# Reading a designed antibody against a SPOR domain, one replacement at a time

The target is a SPOR domain-containing protein from bacteria, possibly one domain of a longer chain. SPOR domains are best known for binding the peptidoglycan of the cell wall.

Target sequence: MYHVYRERNHSEFSRALMGEFTDLDEARACAQKSIAGREDYNYLIIETDGHVNNYGDLITTVIEESD

The binder is an antibody Fv, a heavy and a light variable domain.

Starting binder sequence: VH: QVQLVQSGAEVQKPGASVKVSCKASGYTLDAYAINWVRQATGQGLEWMGWMLFYDGETGYAQKFQGRVTLTRNTSISTAYMELTSLRSEDTAVYYCATQFYSPYVPYDPFRYWGQGTLVTVSS VL: DIQLTQSPSSLSASVGDSVTITCRASQGIDDHLAWYQQRPGKVPEVLIYAADFQESGVPSRFSGSGSGTDFTLTISSLQPEDVATYYCQKPSLNDTTFGQGTRLEIK

The predicted pose of the binder on its target:
């Protein structure tokens, strides 16, 4: 399962979950759309199986970030 | 495919209680809040409360504080909403809905909804 | 204690029209706003979230805008299947609020 996040550059604002996908190509399309024309945003794609650690944080592997 | 299946319709008398179940399939709920929303016929959506599925922490809308209890059974991926001291104005369709939640992602929408459970409260 | 007020409460429009529904928050909520469609007899479905981001699979004729206190949902080129009640929402654990809804009918 891939999650696509959008976050503001230079901001203390929280991330937005832009979508959850089983297909990485769909996740990449979503990620590009989420920041299209928005230079103040970046994206993050992570992979997860949905399990959390002992602190309740989602266990993730980073797949891709925008520049 | 994420699916939320709720228990069947209920008819109750004033003063009774009702407990609605919401079972998830095709998904791990650890990082999700389960929200409950009701809708009387021809009316809007009314939020009742949330429960973090991982640890069972809850919060309730002021209107329902003291009458609603949210619980879960993690082994069967099921959330429950119990509403006590029922009145005729509690007649509504009750929905469960999932919301991804973390301290970093606190404003995700209610993305998956159960089919709704009609609760009728009549004398 | 955030209240969301939608306008109009109802509207009637023709196929092919563009319609705009507004949502006003009682205090600033940045871009933390979602829009839902509820067709008659159906469960609510998310259309837009983070004020302007379209949910996967939602037709492109649905768009959102705004930040702070004033938000809009625009439906361009209205279709018969768009008959529904539309809700705005501030999704948040301790202060989740729905707008009162906007009922859209097709003439």
């Amino acid at each position: 399962m891939y999650h696509v996040y959008r976050e503001r550059n230079h901001s203390e604002f929280s991330r937005a979950l832009m979508g959850e996908f089983t297909d990485l190509d769909e996740a990449r399309a979503c990620a590009q759309k989420s920041i299209a024309g928005r230079e103040d945003y970046n994206y993050l794609i992570i992979e997860t199986d949905g399990h959390v650690n002992n602190y309740g944080d989602l266990i993730t592997t980073v797949i891709e970030e925008s520049d | 495919q994420v699916q939320l299946v709720q228990s069947g319709a209920e008819v109750q008398k004033p003063g009774a209680s009702v407990k609605v179940s919401c079972k998830a399939s095709g998904y791990t709920l650890d990082a999700y809040a389960i929200n409950w929303v009701r809708q009387a016929t021809g009316q809007g959506l009314e939020w009742m409360g949330w429960m973090l599925f991982y640890d069972g922490e809850t919060g309730y809308a002021q209107k329902f504080q003291g009458r609603v209890t949210l619980t879960r059974n993690t082994s069967i991926s099921t959330a429950y909403m119990e509403l006590t001291s029922l009145r005729s104005e509690d007649t509504a369709v009750y929905y469960c809905a999932t919301q991804f939640y973390s301290p970093y992602v606190p404003y995700d929408p209610f993305r998956y909804w159960g089919q709704g459970t009609l609760v009728t409260v009549s004398s | 204690d955030i209240q969301l007020t939608q306008s109009p409460s109802s509207l009637s429009a023709s196929v092919g029209d563009s319609v705009t529904i507004t949502c006003r928050a009682s205090q600033g909520i940045d871009d933390h706003l979602a829009w839902y469609q509820q067709r008659p007899g159906k469960v609510p479905e998310v259309l837009i979230y983070a004020a302007d981001f379209q949910e996967s699979g939602v037709p492109s004729r649905f768009s959102g805008s705004g930040s702070g206190t004033d938000f809009t949902l625009t439906i361009s080129s209205l279709q018969p299947e768009d008959v529904a009640t539309y809700y705005c929402q501030k999704p948040s654990l301790n202060d989740t609020t729905f707008g009162q809804g906007t009922r859209l009918e097709i003439k």

Residues are numbered straight along each chain as shown, not by an antibody scheme. The structures and the changes in binding described here are all computed, and none has been measured.

## The site

The antibody sits on a patch of the target that mixes greasy and charged surface. Strand residues H3, Y5, L17 and M18 offer hydrophobic contact. Around them lie the positive side chains of R6, R8, R15 and R38, with the acidic E12 and E20 nearby. A loop from D49 to L58 forms another edge.

In the starting model, the heavy chain covers the loop and part of the strands. Its Y27, T28, D30 and Y32 in CDR-H1 and Y54 in CDR-H2 reach the loop, E20 and M1, while F100, Y104, V105 and D108 in CDR-H3 lie over the strands and R15. The light chain brings acids to the arginines: D30 pairs with R8, D31 with R6 and R8, and D52 with R6 and R38. Light Y49 and F53 rest on M18, and F53 also reaches C30, K33 and S34.

## The CDR-H3 loop over the strands

The first mutant carries three replacements: heavy F100P, heavy D108N and light Q54L. Basically, the trio pushes predicted binding sharply downward, so the starting design remains the best design so far. Heavy F100 originally packs against the target's H3, L17 and L58, and heavy D108 against L17, while light Q54 has no lasting contact. None of the three new side chains settles into a position the model trusts. Losing the phenylalanine's large aromatic surface may contribute, but the three changes come together and the blame can't be divided.

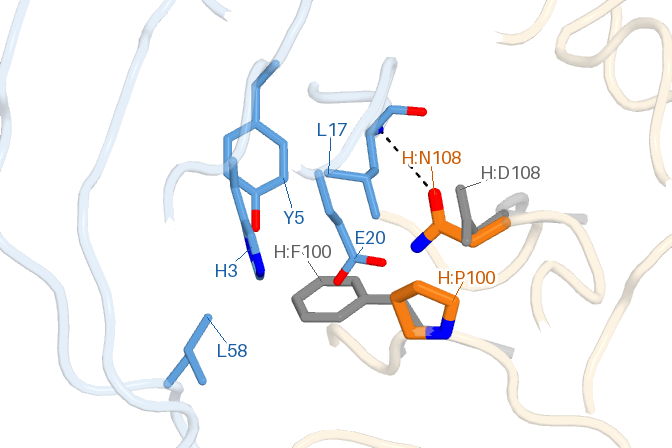
Close-up of heavy F100P and D108N near the target's H3, Y5, L17, E20 and L58, with the old side chains gray, the new ones orange and the target's residues blue. Each close-up shows one of several predicted models, with close polar atoms joined by dashes; a bond that most other predictions lack is treated as absent in the text.

The next mutant has a single replacement at the same phenylalanine, heavy F100M. For this variant, binding to the target probably deteriorates, and the starting design is kept. The phenylalanine's packing on H3, L17 and L58 gives way to a methionine whose placement is uncertain. Methionine is also hydrophobic, so greasiness alone may not be enough here; the flat aromatic ring could matter too.

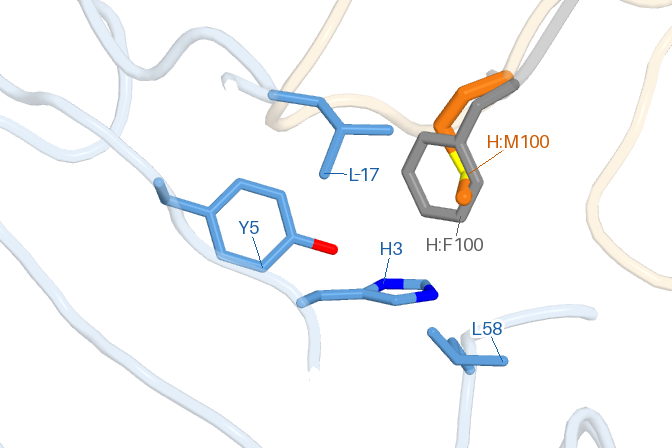
Close-up of heavy F100M with the target's H3, Y5, L17 and L58.

## The CDR-H1 loop beside G50 to V52

Heavy T28H changes a small polar residue that rests on the target's G50. The binder with T28H is predicted to match the best design so far, which stays unchanged. Histidine shifts the contact to the neighboring H51, packing against it and hydrogen-bonding with it. The extra hydrogen bond brings no expected gain, perhaps because this exposed loop offers either side chain a similar amount of support.

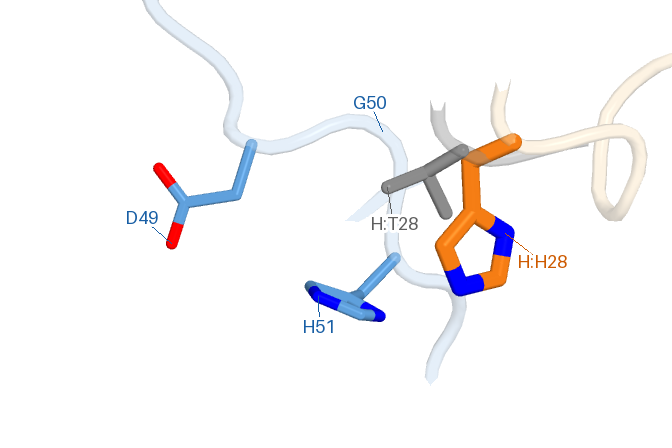
Close-up of heavy T28H with the target's D49, G50 and H51.

Two positions along, heavy D30F replaces an acid with a large aromatic. The D30F variant's affinity for the target is estimated to be close to that of the best design so far, and the replacement isn't carried forward. The aspartate lies against V52, but the phenylalanine finds no lasting contact of its own. Elsewhere in the model, heavy Y27 and Y32 lose their hydrogen bonds to E20 and heavy D108 leaves L17, while heavy Y107 picks up packing on S14. Why these losses cost so little isn't clear from the contacts.

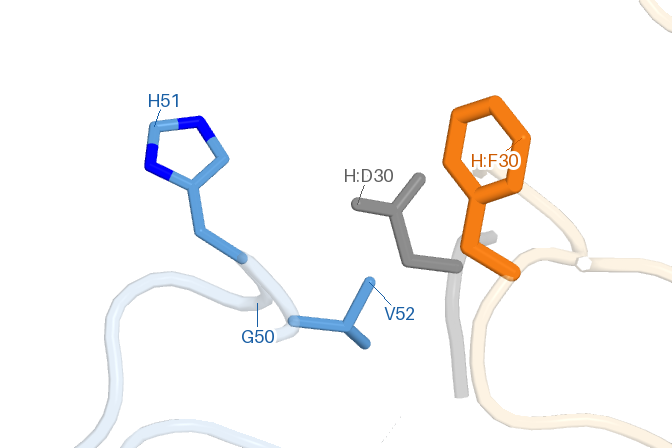
Close-up of heavy D30F with the target's G50, H51 and V52.

Heavy D30N keeps nearly the same shape at this position but removes the charge. Basically, D30N pushes predicted binding nowhere, and again the starting design stands. The asparagine only grazes V52. Heavy D108 loses its contact with L17, while light H32 gains a hydrogen bond to S14 and light Y49 gains packing on L17. With phenylalanine and asparagine both tolerated, the negative charge at heavy 30 seems to matter little in this starting context.

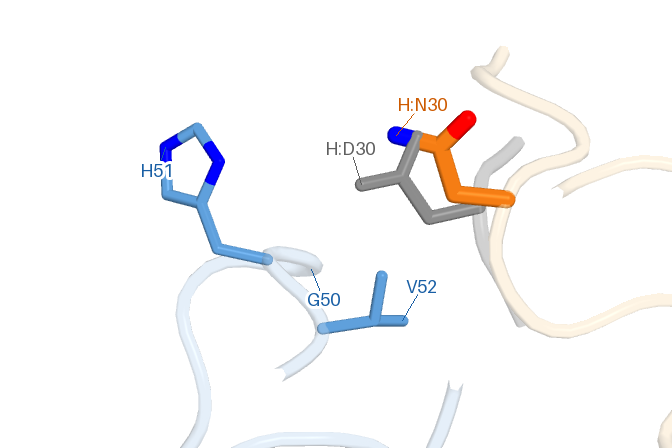
Close-up of heavy D30N with the target's G50, H51 and V52.

## The light chain, from M18 to the arginines

Light F53Q swaps an aromatic side chain in CDR-L2 for a polar one. For the F53Q variant, binding to the target probably deteriorates, so the phenylalanine stays. It covers M18, C30, K33 and S34, whereas the glutamine makes only slight contact with R6 and M18. A polar side chain likely makes poor use of a surface that includes the greasy M18. The model also loses the backbone hydrogen bond between heavy Y104 and R15, and the salt bridge from light D30 to R8.

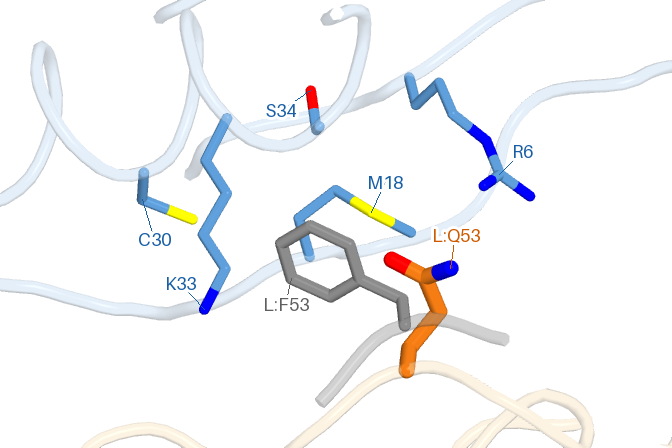
Close-up of light F53Q with the target's R6, M18, C30, K33 and S34.

Light D31S removes one of the acids facing the arginines. The binder with D31S is nonetheless predicted to match the best design so far, which is kept. The aspartate bridges R6 and R8; the shorter, uncharged serine holds on to neither. Light D30 also lets go of R8, light D52 drops R6, and heavy Y104 loses its backbone bond to R15. So many lost contacts would suggest a penalty, and the model offers no clear reason for its absence.

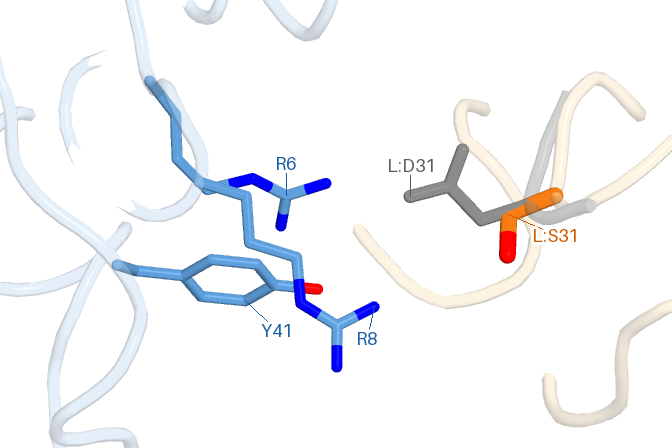
Close-up of light D31S with the target's R6, R8 and Y41.

## CDR-H3 near L17 and R15

Heavy R111W exchanges a positively charged side chain for a bulky, neutral aromatic. The R111W variant's affinity for the target is estimated to be lower than that of the best design so far, and the arginine remains. That arginine makes only a light touch on L17, and the tryptophan has no dependable placement at all. Size or the lost charge could be at fault, but such a thin contact can't say which.

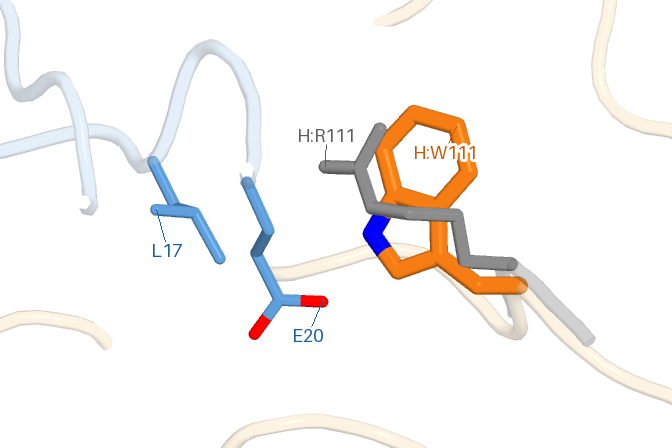
Close-up of heavy R111W with the target's L17 and E20.

Heavy Y104E puts an acid where a tyrosine shares a backbone-to-backbone hydrogen bond with the target's R15. Basically, Y104E pushes predicted binding upward, and this mutant becomes the best design so far. The glutamate packs on both E12 and R15. Its charge repels that of E12 but attracts that of R15, and the attraction may outweigh the repulsion. The gain comes even though the listed backbone bond disappears and light D30 loses its salt bridge with R8.

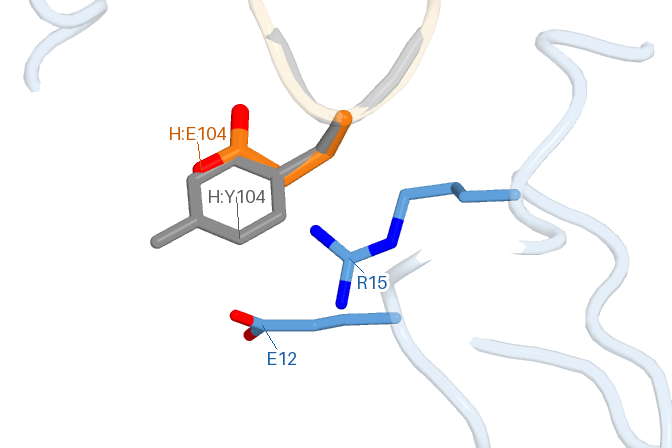
Close-up of heavy Y104E with the target's E12 and R15.

## CDR-H1 and CDR-L1 together

The next mutant, built on E104, combines heavy T28I, heavy A31S and light D31E. For this variant, binding to the target probably persists unchanged, so none of the three is adopted. Isoleucine rests on G50 and H51 just as the threonine does, and serine, like alanine, lies only lightly against G50, V52 and L58. Light E31 keeps the negative charge but pairs with R8 instead of R6, one arginine traded for another. Heavy E104 loses its contact with E12, and heavy V105 its contact with A16. Similar chemistry at all three positions fits the flat result, though opposing effects could also cancel.

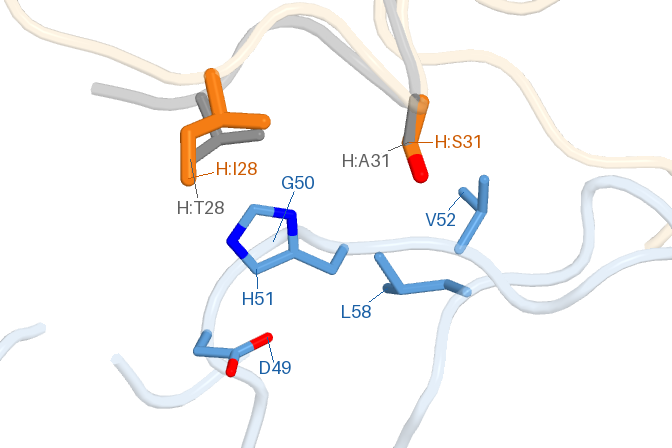
Close-up of heavy T28I and A31S with the target's D49, G50, H51, V52 and L58.

## Along CDR-H3, from F100 to R111

Heavy F100Y keeps the aromatic ring and adds a hydroxyl group. The binder with F100Y is predicted to underperform the best design so far, so phenylalanine stays. The tyrosine still packs on H3, L17 and L58 and even gains a hydrogen bond to Y5. The contacts alone therefore don't explain the drop; one possibility is that the added polar group is a poor fit among hydrophobic neighbors.

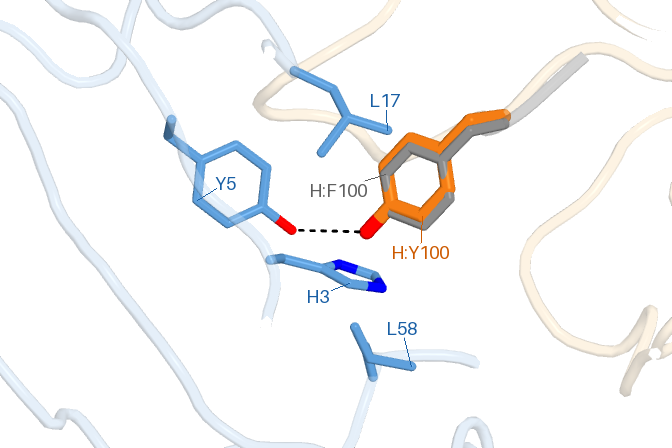
Close-up of heavy F100Y with the target's H3, Y5, L17 and L58.

Heavy R111K trades one positive side chain for another. The R111K variant's affinity for the target is estimated to be higher than that of the best design so far, and K111 is carried forward alongside E104. The arginine hydrogen-bonds to the backbone of L17, while the lysine merely brushes G19. Light D30 regains its salt bridge with R8, but heavy E104 and V105 lose their contacts with E12 and A16. The direct contacts don't account for the gain, although the position does keep its positive charge.

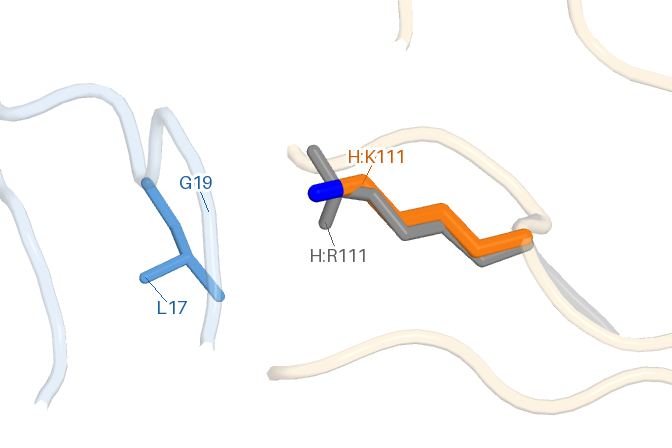
Close-up of heavy R111K with the target's L17 and G19.

Heavy D108L replaces an acid beside L17 with a greasy side chain. Basically, D108L pushes predicted binding sharply downward, and the aspartate is retained. On paper, leucine should suit a leucine neighbor, yet the model can't place it with confidence. The aspartate's charge or polarity may be needed here for reasons that its packing on L17 doesn't reveal.

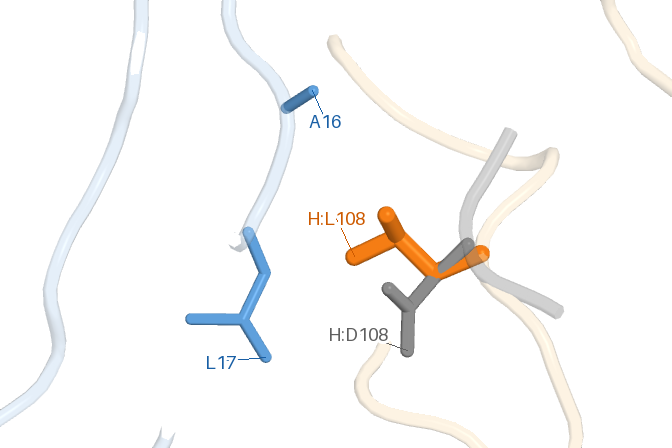
Close-up of heavy D108L with the target's A16 and L17.

## CDR-H1 again, then the rest of CDR-H3

Heavy T28I now appears alone. For the T28I variant, binding to the target probably persists unchanged, and the best design so far keeps its threonine. Both side chains pack on G50 and H51, so the extra hydrophobic bulk seems to find little additional surface to cover.

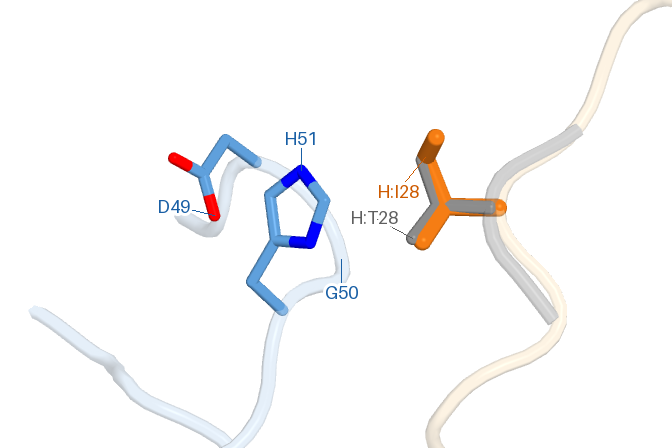
Close-up of heavy T28I with the target's D49, G50 and H51.

Heavy Y112L removes an aromatic side chain near the end of CDR-H3. The binder with Y112L is predicted to match the best design so far, which isn't altered. Neither the tyrosine nor the leucine holds a lasting contact with the target, which fits the lack of any change.

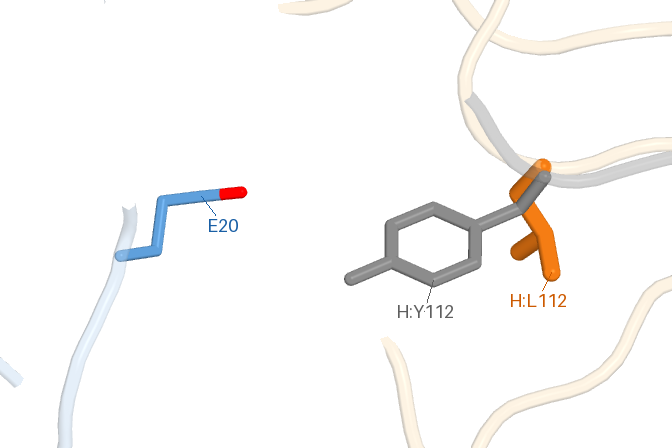
Close-up of heavy Y112L with the target's E20.

Another mutant joins three heavy-chain replacements: T28I, S102T and P103R. The triple variant's affinity for the target is estimated to be higher than that of the best design so far, and all three changes are carried forward. I28 keeps the threonine's contacts with G50 and H51. S102 and P103 have no lasting contact beforehand; now T102 lightly touches L58, while R103 forms a salt bridge with D57 and hydrogen-bonds to the backbone of Y55. The new pairing of opposite charges is a likely contributor. T28I alone was neutral on this same background, but S102T and P103R aren't separated. The backbone of light A50 also gains a hydrogen bond to R6, while heavy D108 loses its packing on L17.

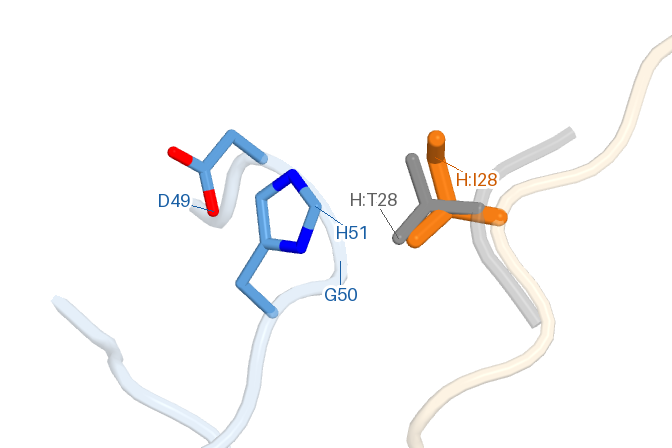
Close-up of heavy T28I with the target's D49, G50 and H51.

Heavy Y107N replaces a tyrosine with a smaller polar residue. The Y107N variant's affinity for the target is estimated to be close to that of the best design so far, so the tyrosine stays. Neither side chain keeps a steady hold on the target, in line with the flat result.

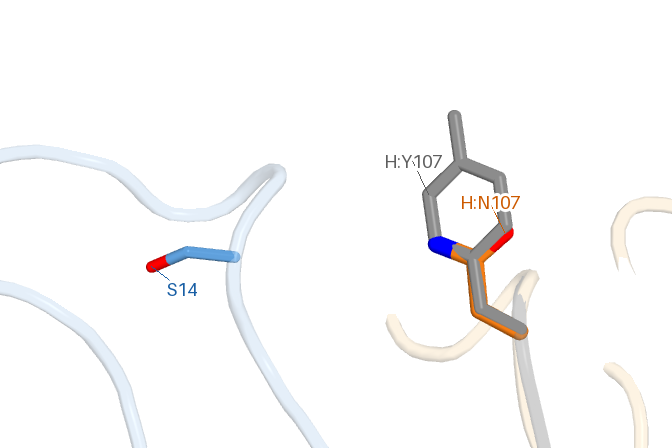
Close-up of heavy Y107N with the target's S14.

The overall best is therefore the mutant with heavy T28I, S102T, P103R, Y104E and R111K, predicted to bind far better than the starting design.

Final binder sequence: VH: QVQLVQSGAEVQKPGASVKVSCKASGYILDAYAINWVRQATGQGLEWMGWMLFYDGETGYAQKFQGRVTLTRNTSISTAYMELTSLRSEDTAVYYCATQFYTREVPYDPFKYWGQGTLVTVSS VL: DIQLTQSPSSLSASVGDSVTITCRASQGIDDHLAWYQQRPGKVPEVLIYAADFQESGVPSRFSGSGSGTDFTLTISSLQPEDVATYYCQKPSLNDTTFGQGTRLEIK

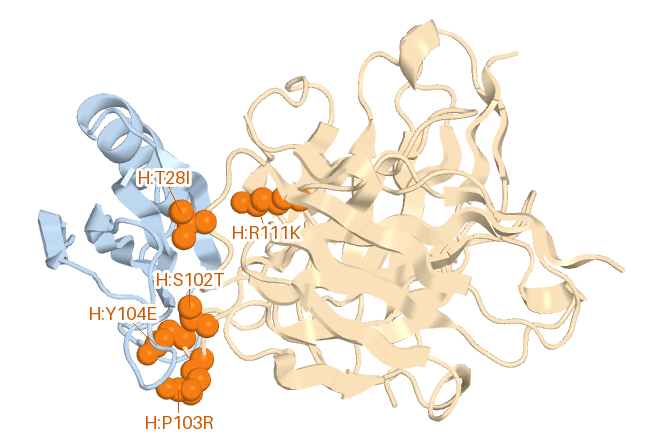
The whole final complex, with the target pale blue, the binder pale orange and the side chains that differ from the start shown as orange spheres.

## What this target wants from a binder

The predictions favor an aromatic, hydrophobic anchor at heavy 100, over H3 and L17. Phenylalanine does better there than methionine or tyrosine, and proline appears only in a mutant that fares badly as a whole. Light 53 likewise favors phenylalanine over glutamine, against M18 and S34.

Charge matters around these anchors. An acid at heavy 104, beside R15, is favored over tyrosine. An arginine at heavy 103, facing D57, is promising, though its benefit isn't separated from that of S102T. Heavy 111 favors lysine over arginine and disfavors tryptophan, for reasons the contacts leave open. Heavy 108 is best left as aspartate: leucine is predicted to be very harmful, and asparagine is seen only within the poor triple mutant.

The light-chain acids at 30, 31 and 52 face R6, R8 and R38 in the final model. That is sensible complementarity, but only position 31 is varied, and serine there costs nothing noticeable. Heavy 28 and 30 tolerate quite different side chains, and heavy 107 and 112 each accept the one replacement made. The predictions therefore favor protecting the two phenylalanines and heavy D108, matching charges near R15 and D57, and not assuming that every added hydrogen bond improves binding.